# Mutating a minibinder against a Methanocella flavodoxin

The target is a predicted flavodoxin from Methanocella, or possibly one domain of it.

Target sequence: MAHVLYYSMTGNTKKIAAAIAEELGAGAVSVKALARVPEEGLLFMGTGSYGDKPGEEMMKFIENNTFTGRKIALFGTSGSGQGKEVQVMAEALKRKGAIIIGSYYCKGKAFVVVNIGRPCKDDITAVRLFAREMAKLG

Starting binder, 63 residues: MSEDEKEMEKLYKELKEMLMEFKMFFKNKDTPSWSKEDREMIKIGMIAFIMKLKKFKKLKKKQ

The two are predicted to dock like this:
């Protein structure tokens, strides 16, 4: 059983989260609507990037929950597409005892006009493959 | 709702979104830490913001 948890300000990361959820027959839930992490199962956790850092609500969710021994696959979207927000999340989750099993990141539309069209169809195809690979490891 | 009013609403939403993105970026990343890619992205965003703001102001005057 997989759970897809995300933070998305402008919709880029929500689009990626929805693709993962659809691929695995799971639901995608914003951390803004969720106080507690699901108790069991593989976690997909993802965020947009804001100065190379995760969304503030995602970081608060991580601080307010227990992740000891949980297997987590990470995802992110950013203007640069370099995944620095994912690396920050990974470090925070590892400090909470999580096992990071993989990560996916891509470019997303930024400031309304940068990277228009991203995440694109190829990005979605790639993240669906990522989701299947992570499900084999979870 | 007129086409001008629809365009004003769209511009308002876009300007608010851009302001939030700028705010979070500037809060989290000091200018000395900006890469060349960061500088290009912010430059493009600022130019777009100014152009959209000018368009919004012109439409508001027509009201």
């Amino acid at each position: 059983m997989a759970h897809v948890l995300y933070y998305s300000m402008t919709g880029n990361t929500k689009k990626i989260a929805a693709a993962i959820a659809e691929e695995l027959g799971a639901g995608a839930v914003s951390v803004k609507a969720l106080a507690r992490v699901p108790e069991e199962g593989l976690l997909f956790m993802g965020t947009g990037s804001y100065g190379d850092k995760p969304g503030e609500e995602m970081m608060k969710f991580i601080e307010n929950n227990t992740f000891t021994g949980r297997k987590i696959a990470l995802f992110g979207t950013s203007g640069s597409g370099q995944g620095k927000e994912v690396q920050v999340m990974a470090e925070a989750l590892k400090r909470k005892g999580a096992i990071i099993i993989g990560s996916y990141y891509c470019k997303g539309k930024a400031f309304v006009v940068v990277n228009i069209g991203r995440p694109c169809k190829d990005d979605i195809t790639a993240v669906r493959l990522f989701a299947r690979e992570m499900a084999k490891l979870g | 709702m007129s086409e001008d009013e629809k365009e004003m609403e769209k511009l308002y939403k876009e300007l608010k979104e851009m302001l939030m993105e700028f705010k979070m970026f500037f809060k989290n990343k000091d200018t000395p830490s900006w890469s060349k890619e960061d500088r290009e992205m912010i430059k493009i965003g600022m130019i777009a913001f100014i152009m959209k703001l000018k368009k919004f102001k012109k439409l508001k005057k027509k009201q």

All structures and binding effects here are predicted from computer models, not measured.

## 1. Isoleucine 50 to proline

The binder's Ile50, in its second helix, has no consistent contact with the target. Predicted affinity declines with proline, so the starting design remains the running best. Pro50 makes no lasting contact either, but contacts elsewhere rearrange, perhaps because proline disrupts the helix's backbone hydrogen bonds.

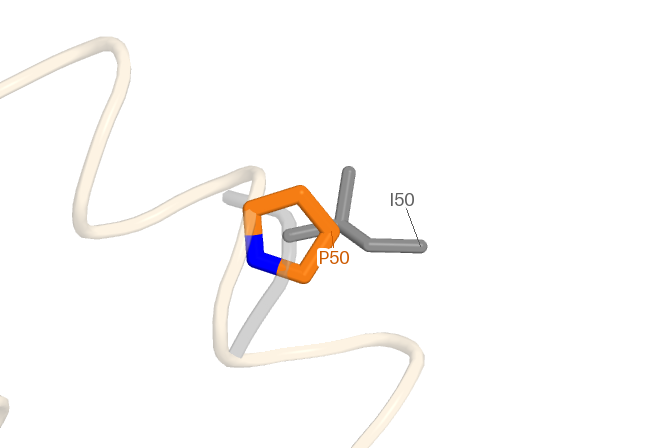
Isoleucine 50 to proline, with the old side chain gray, the new one orange, and no target residues (blue in other close-ups) near enough to draw. Dashes in these pictures mark polar contacts in a single prediction; the discussion ignores those that don't recur across predictions.

## 2. Phenylalanine 22 to leucine

Phe22, in the binder's first helix, rests against the target's Phe111. According to the prediction, leucine makes the binder worse at holding the target, and it is dropped. Leu22 still reaches Phe111, but may fit it less fully than an aromatic ring does in this design.

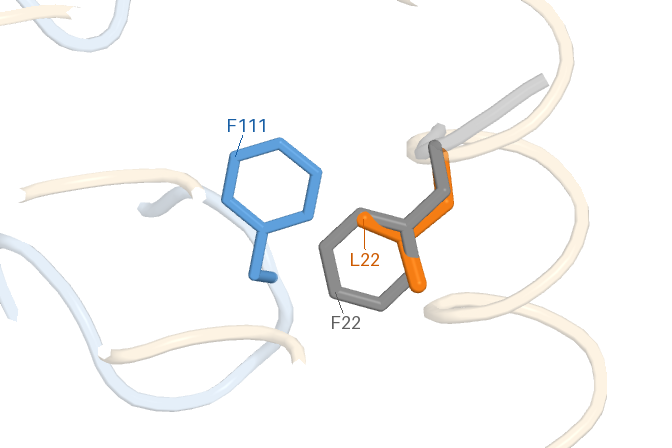
Phenylalanine 22 to leucine, beside target Phe111.

## 3. Lysine 29 to phenylalanine

Lys29, in the loop between the binder's helices, touches the target's Gly51 and forms a salt bridge with its Asp52, though it also lies near the target's positive Lys84. The modeled complex suggests that phenylalanine loosens binding, so lysine stays. Phe29 finds no stable partner, and the lost charge pair is the likely cost.

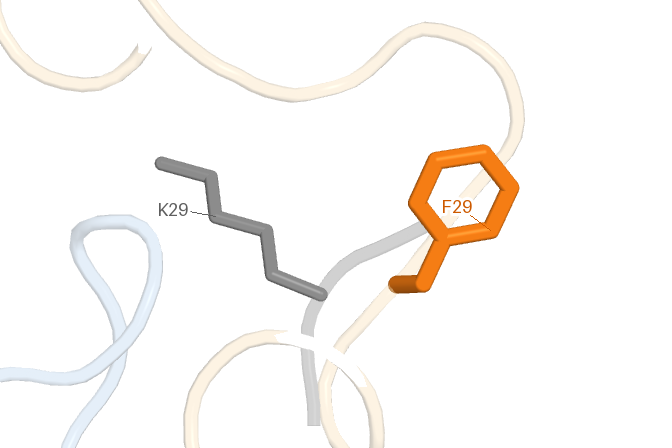
Lysine 29 to phenylalanine, with the old binder overlaid on the new pose and no target residue close enough to show.

## 4. Glycine 45 to alanine

Gly45, in the second helix, only grazes the target's Phe111. The alanine variant's predicted interaction gains strength, and it becomes the running best. Its methyl group now sits against Phe111, probably filling a small gap. Alanine also favors a helix more than glycine does.

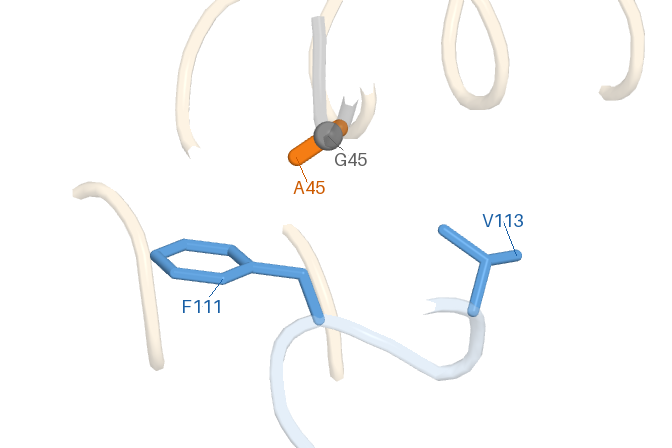
Glycine 45 to alanine, with target Phe111 and Val113.

## 5. Phenylalanine 22 to leucine, alongside Ala45

Phe22 still meets the target's Phe111 in the running best. This time leucine produces about equivalent predicted binding, and it is not adopted. Leu22 keeps the contact, although the binder's Met18 loses its own with Phe111. Ala45 may make a smaller side chain here easier to tolerate by supporting the same ring.

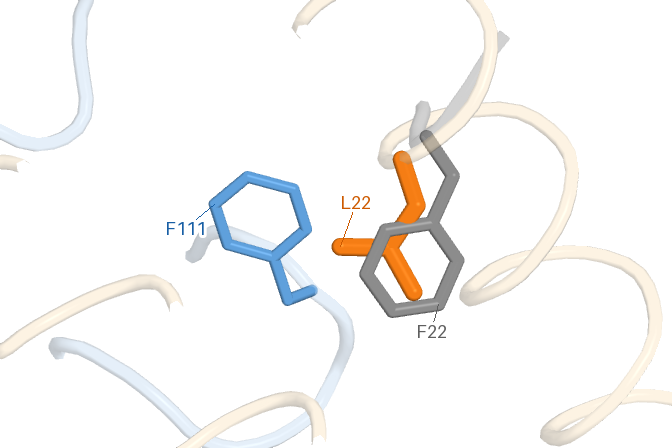
Phenylalanine 22 to leucine in the Ala45 design, next to target Phe111.

## 6. Glutamate 21 to isoleucine

Glu21, in the first helix, touches the target's Thr10, Ala110 and Phe111, and hydrogen bonds to the Phe111 backbone. Predicted affinity falls sharply with isoleucine, which is rejected. The model can no longer place the binder with confidence. Isoleucine's side chain cannot hydrogen bond, so it probably removes an anchor.

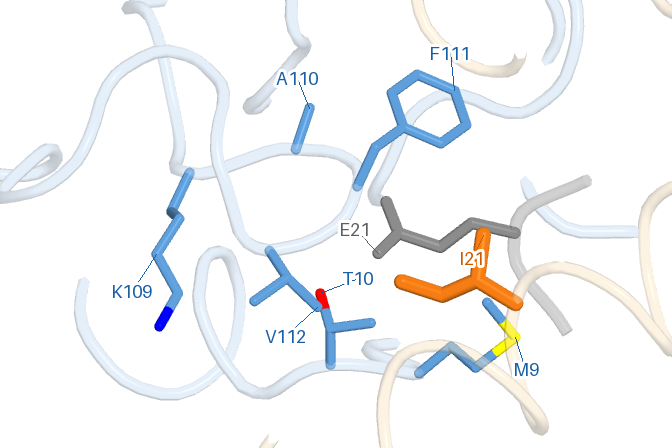
Glutamate 21 to isoleucine, among target residues including Thr10, Ala110 and Phe111.

## 7. Lysine 52 to leucine

The binder's Lys52, in the second helix, brushes the target's Val112 and Val113. Leucine is predicted to make the binder far worse at holding the target, and is discarded. Leu52 makes no steady contact and the binder shifts, pulling its Glu14 and Glu17 off Val112. Lysine's faint contacts do not explain so large an effect.

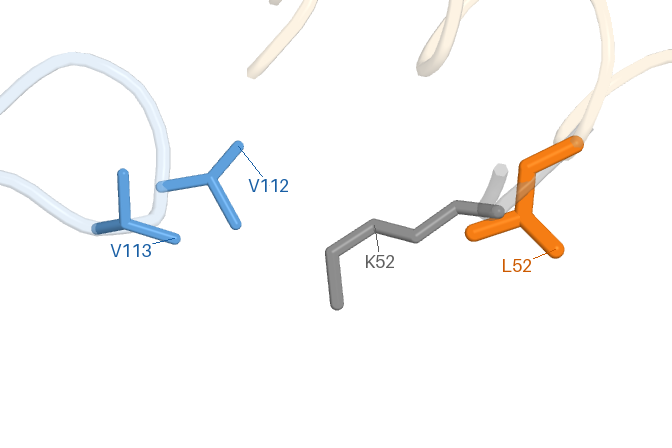
Lysine 52 to leucine, near target Val112 and Val113.

## 8. Glutamate 37 to alanine

In the running best, Glu37 of the second helix has only a marginal contact with the target's Gln82. The model suggests that alanine leaves binding essentially unchanged, so Glu37 stays. Ala37 loses that contact, which apparently contributes little.

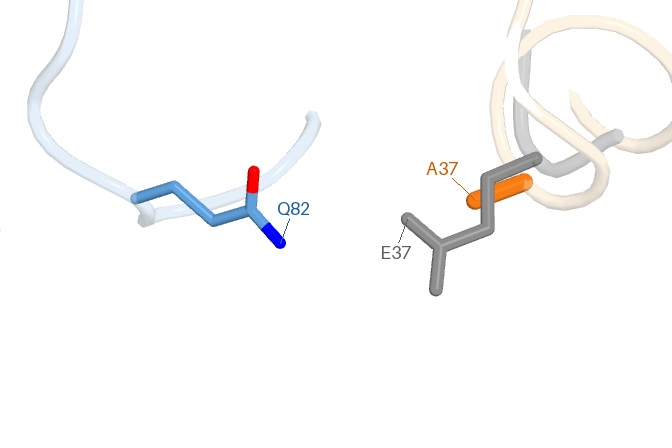
Glutamate 37 to alanine, with target Gln82.

## 9. Isoleucine 42 to serine

Ile42, in the second helix, is another neighbor of the target's Phe111. The serine variant's predicted interaction loses strength, and it is set aside. Ser42 no longer holds the ring, and is likely too small and polar for this hydrophobic cluster.

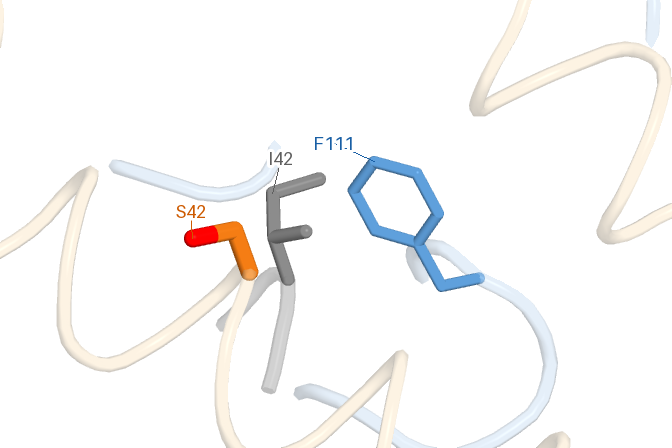
Isoleucine 42 to serine, beside target Phe111.

## 10. Lysine 52 to histidine

Lys52 again starts in light contact with the target's Val112 and Val113. Histidine gives roughly equivalent predicted binding, and the running best stands. Like leucine, His52 has no consistent target contact, so its milder effect may reflect a preference for a polar residue here.

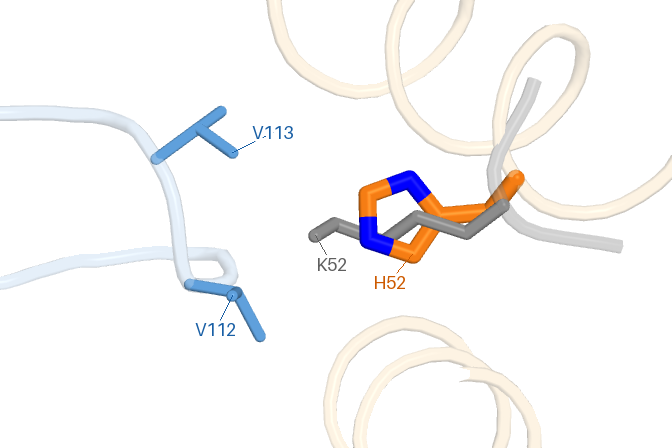
Lysine 52 to histidine, near target Val112 and Val113.

## 11. Phenylalanine 22 to aspartate

Phe22 lies against the target's Phe111. Predicted affinity drops steeply with aspartate, which is not kept. No reliable binding arrangement emerges. Leucine at least preserves the hydrophobic contact, whereas aspartate probably forces a charge into a place that needs to be nonpolar.

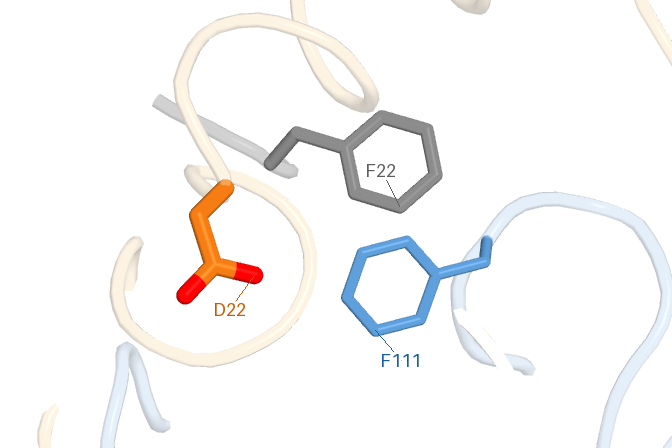
Phenylalanine 22 to aspartate, overlaid on the earlier design's pose, with target Phe111.

## 12. Phenylalanine 25 to histidine

Phe25, in the first helix, touches the target's Gly51 and Phe111. According to the prediction, histidine makes the binder no better or worse at holding the target, so Phe25 remains. His25 keeps both contacts, suggesting that a more polar ring can do the same job.

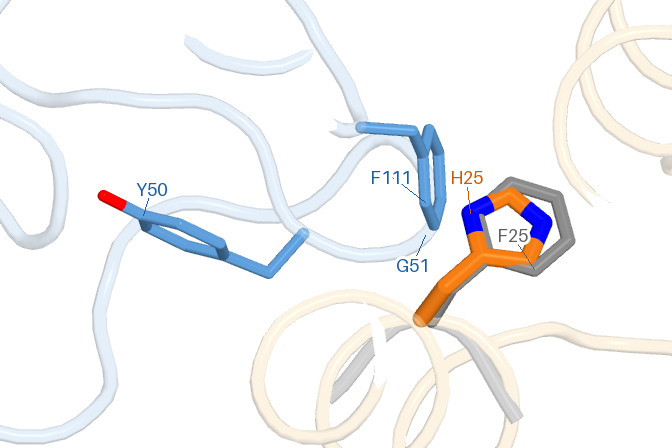
Phenylalanine 25 to histidine, with target Tyr50, Gly51 and Phe111.

## 13. Asparagine 28 to aspartate

Asn28, at the end of the first helix, hydrogen bonds to the backbone of the target's Tyr50 and leans on its Lys53. Aspartate loosens binding in the model and is dropped. The hydrogen bond disappears, as does the salt bridge from the binder's Lys29 to the target's Asp52. Aspartate lacks asparagine's hydrogen bond donor, a plausible cause.

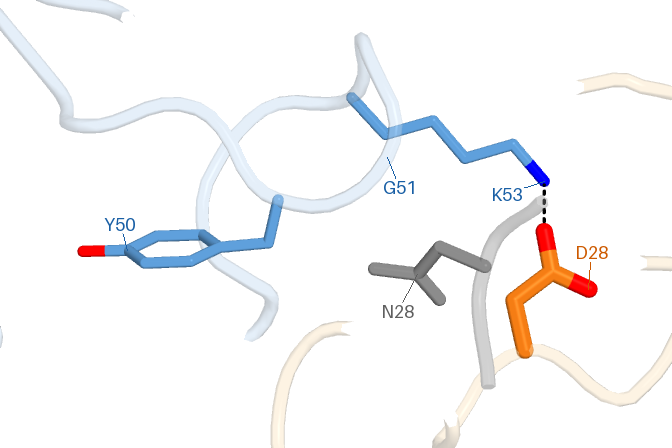
Asparagine 28 to aspartate, with target Tyr50, Gly51 and Lys53.

## 14. Glutamate 17 to methionine

Glu17, in the first helix, lies against the target's Thr10 and Val112. The methionine variant keeps about the same predicted strength and is not carried forward. Met17 touches both residues too, so side-chain reach probably matters more than charge here.

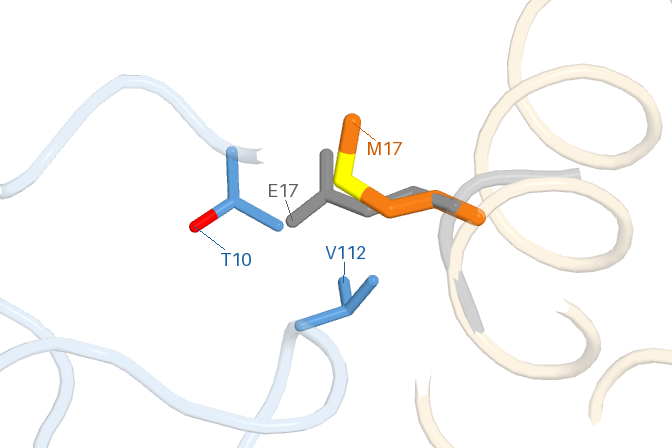
Glutamate 17 to methionine, with target Thr10 and Val112.

## 15. Glutamate 21 to lysine

Glu21 holds its hydrogen bond to the backbone of the target's Phe111, beside Thr10 and Ala110. Lysine produces much looser predicted binding and is rejected. As with isoleucine, the binder's placement becomes uncertain. Neither side chain can accept a hydrogen bond, which may be what this site requires.

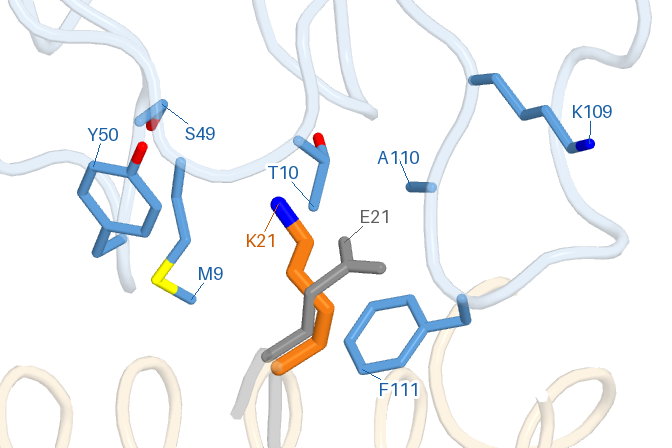
Glutamate 21 to lysine, among target residues including Thr10, Lys109 and Phe111.

## 16. Isoleucine 44 to valine

Ile44, in the second helix, skims the target's Val113 and Val114. Predicted affinity shows no real departure from the running best, which keeps Ile44. Val44 makes the same light contacts, so the extra carbon seems to matter little.

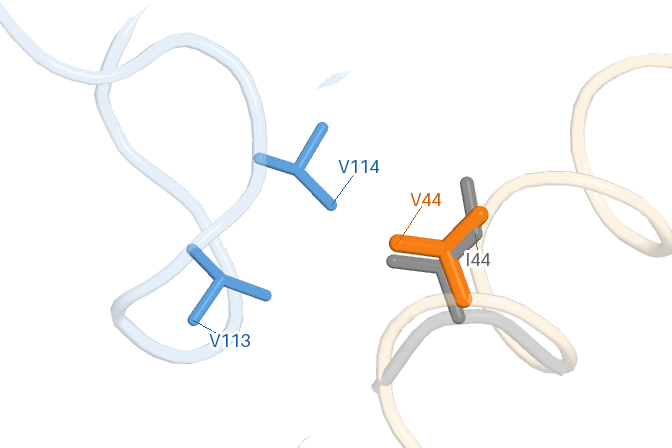
Isoleucine 44 to valine, near target Val113 and Val114.

## 17. Methionine 24 to arginine

Met24, in the first helix, touches the target's Met9, Tyr50 and Glu56. Arginine is predicted to make the binder worse at holding the target, and is not retained. Arg24 keeps only Met9 and forms no salt bridge with Glu56, while the binder's Glu17 and Glu21 lose the target's Thr10. A long, charged side chain probably suits this largely hydrophobic patch poorly.

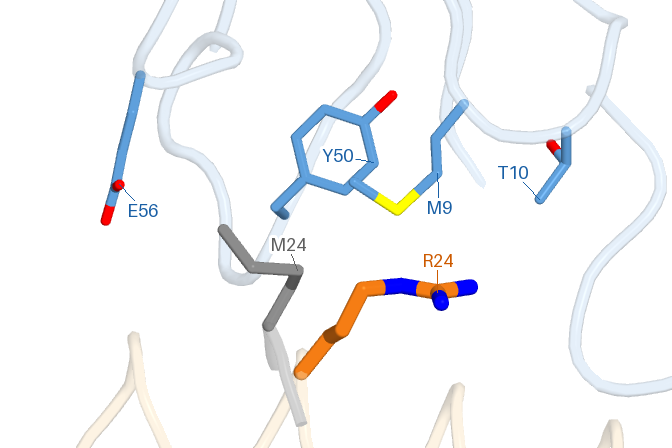
Methionine 24 to arginine, with target Met9, Thr10, Tyr50 and Glu56.

## 18. Methionine 24 to leucine

Met24 again begins against the target's Met9, Tyr50 and Glu56. The modeled complex suggests that leucine tightens binding, and this design becomes the running best. Leu24 keeps Met9 and Tyr50 but gives up Glu56. No new contact explains the gain, though leucine's less flexible hydrophobic side chain may settle more readily here.

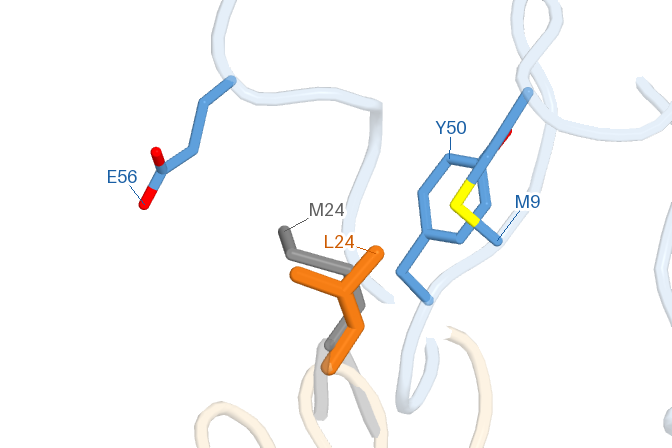
Methionine 24 to leucine, with target Met9, Tyr50 and Glu56.

## What this target wants

The best design overall carries glycine 45 to alanine and methionine 24 to leucine. It has a confidently modeled interface and is predicted to bind better than the starting design.

Its sequence: MSEDEKEMEKLYKELKEMLMEFKLFFKNKDTPSWSKEDREMIKIAMIAFIMKLKKFKKLKKKQ

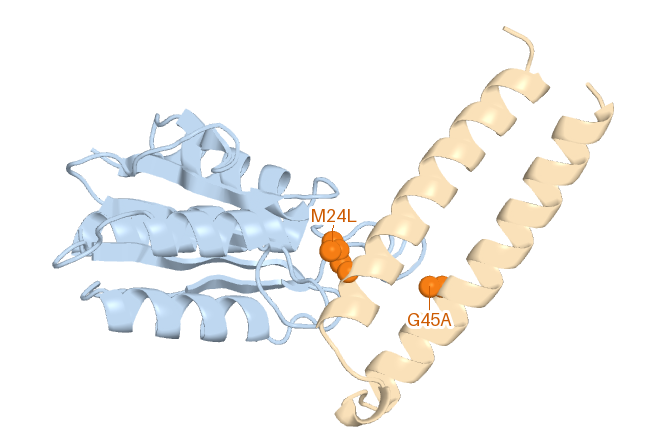
The final complex, with the target pale blue, the binder pale orange and the mutated side chains as orange spheres.

The predictions favor a hydrophobic cradle for the target's Phe111, built from the binder's Met18, Phe22, Phe25, Ile42 and Ala45, with Met41 alongside. Position 22 tolerates leucine when Ala45 is present, and position 25 accepts histidine. At position 24, leucine is the best residue tried against the target's Met9 and Tyr50.

They also favor keeping three polar links from binder to target: Glu21 to the Phe111 backbone, Asn28 to the Tyr50 backbone, and Lys29 to Asp52. Glu21 is the most sensitive of these to the mutations tried. Binder positions 17, 37 and 44 appear more forgiving, and position 52 fares best with lysine or histidine.

The changes to avoid, according to the models, are replacing those polar links, putting aspartate at 22, serine at 42 or arginine at 24, and introducing proline at 50 or leucine at 52.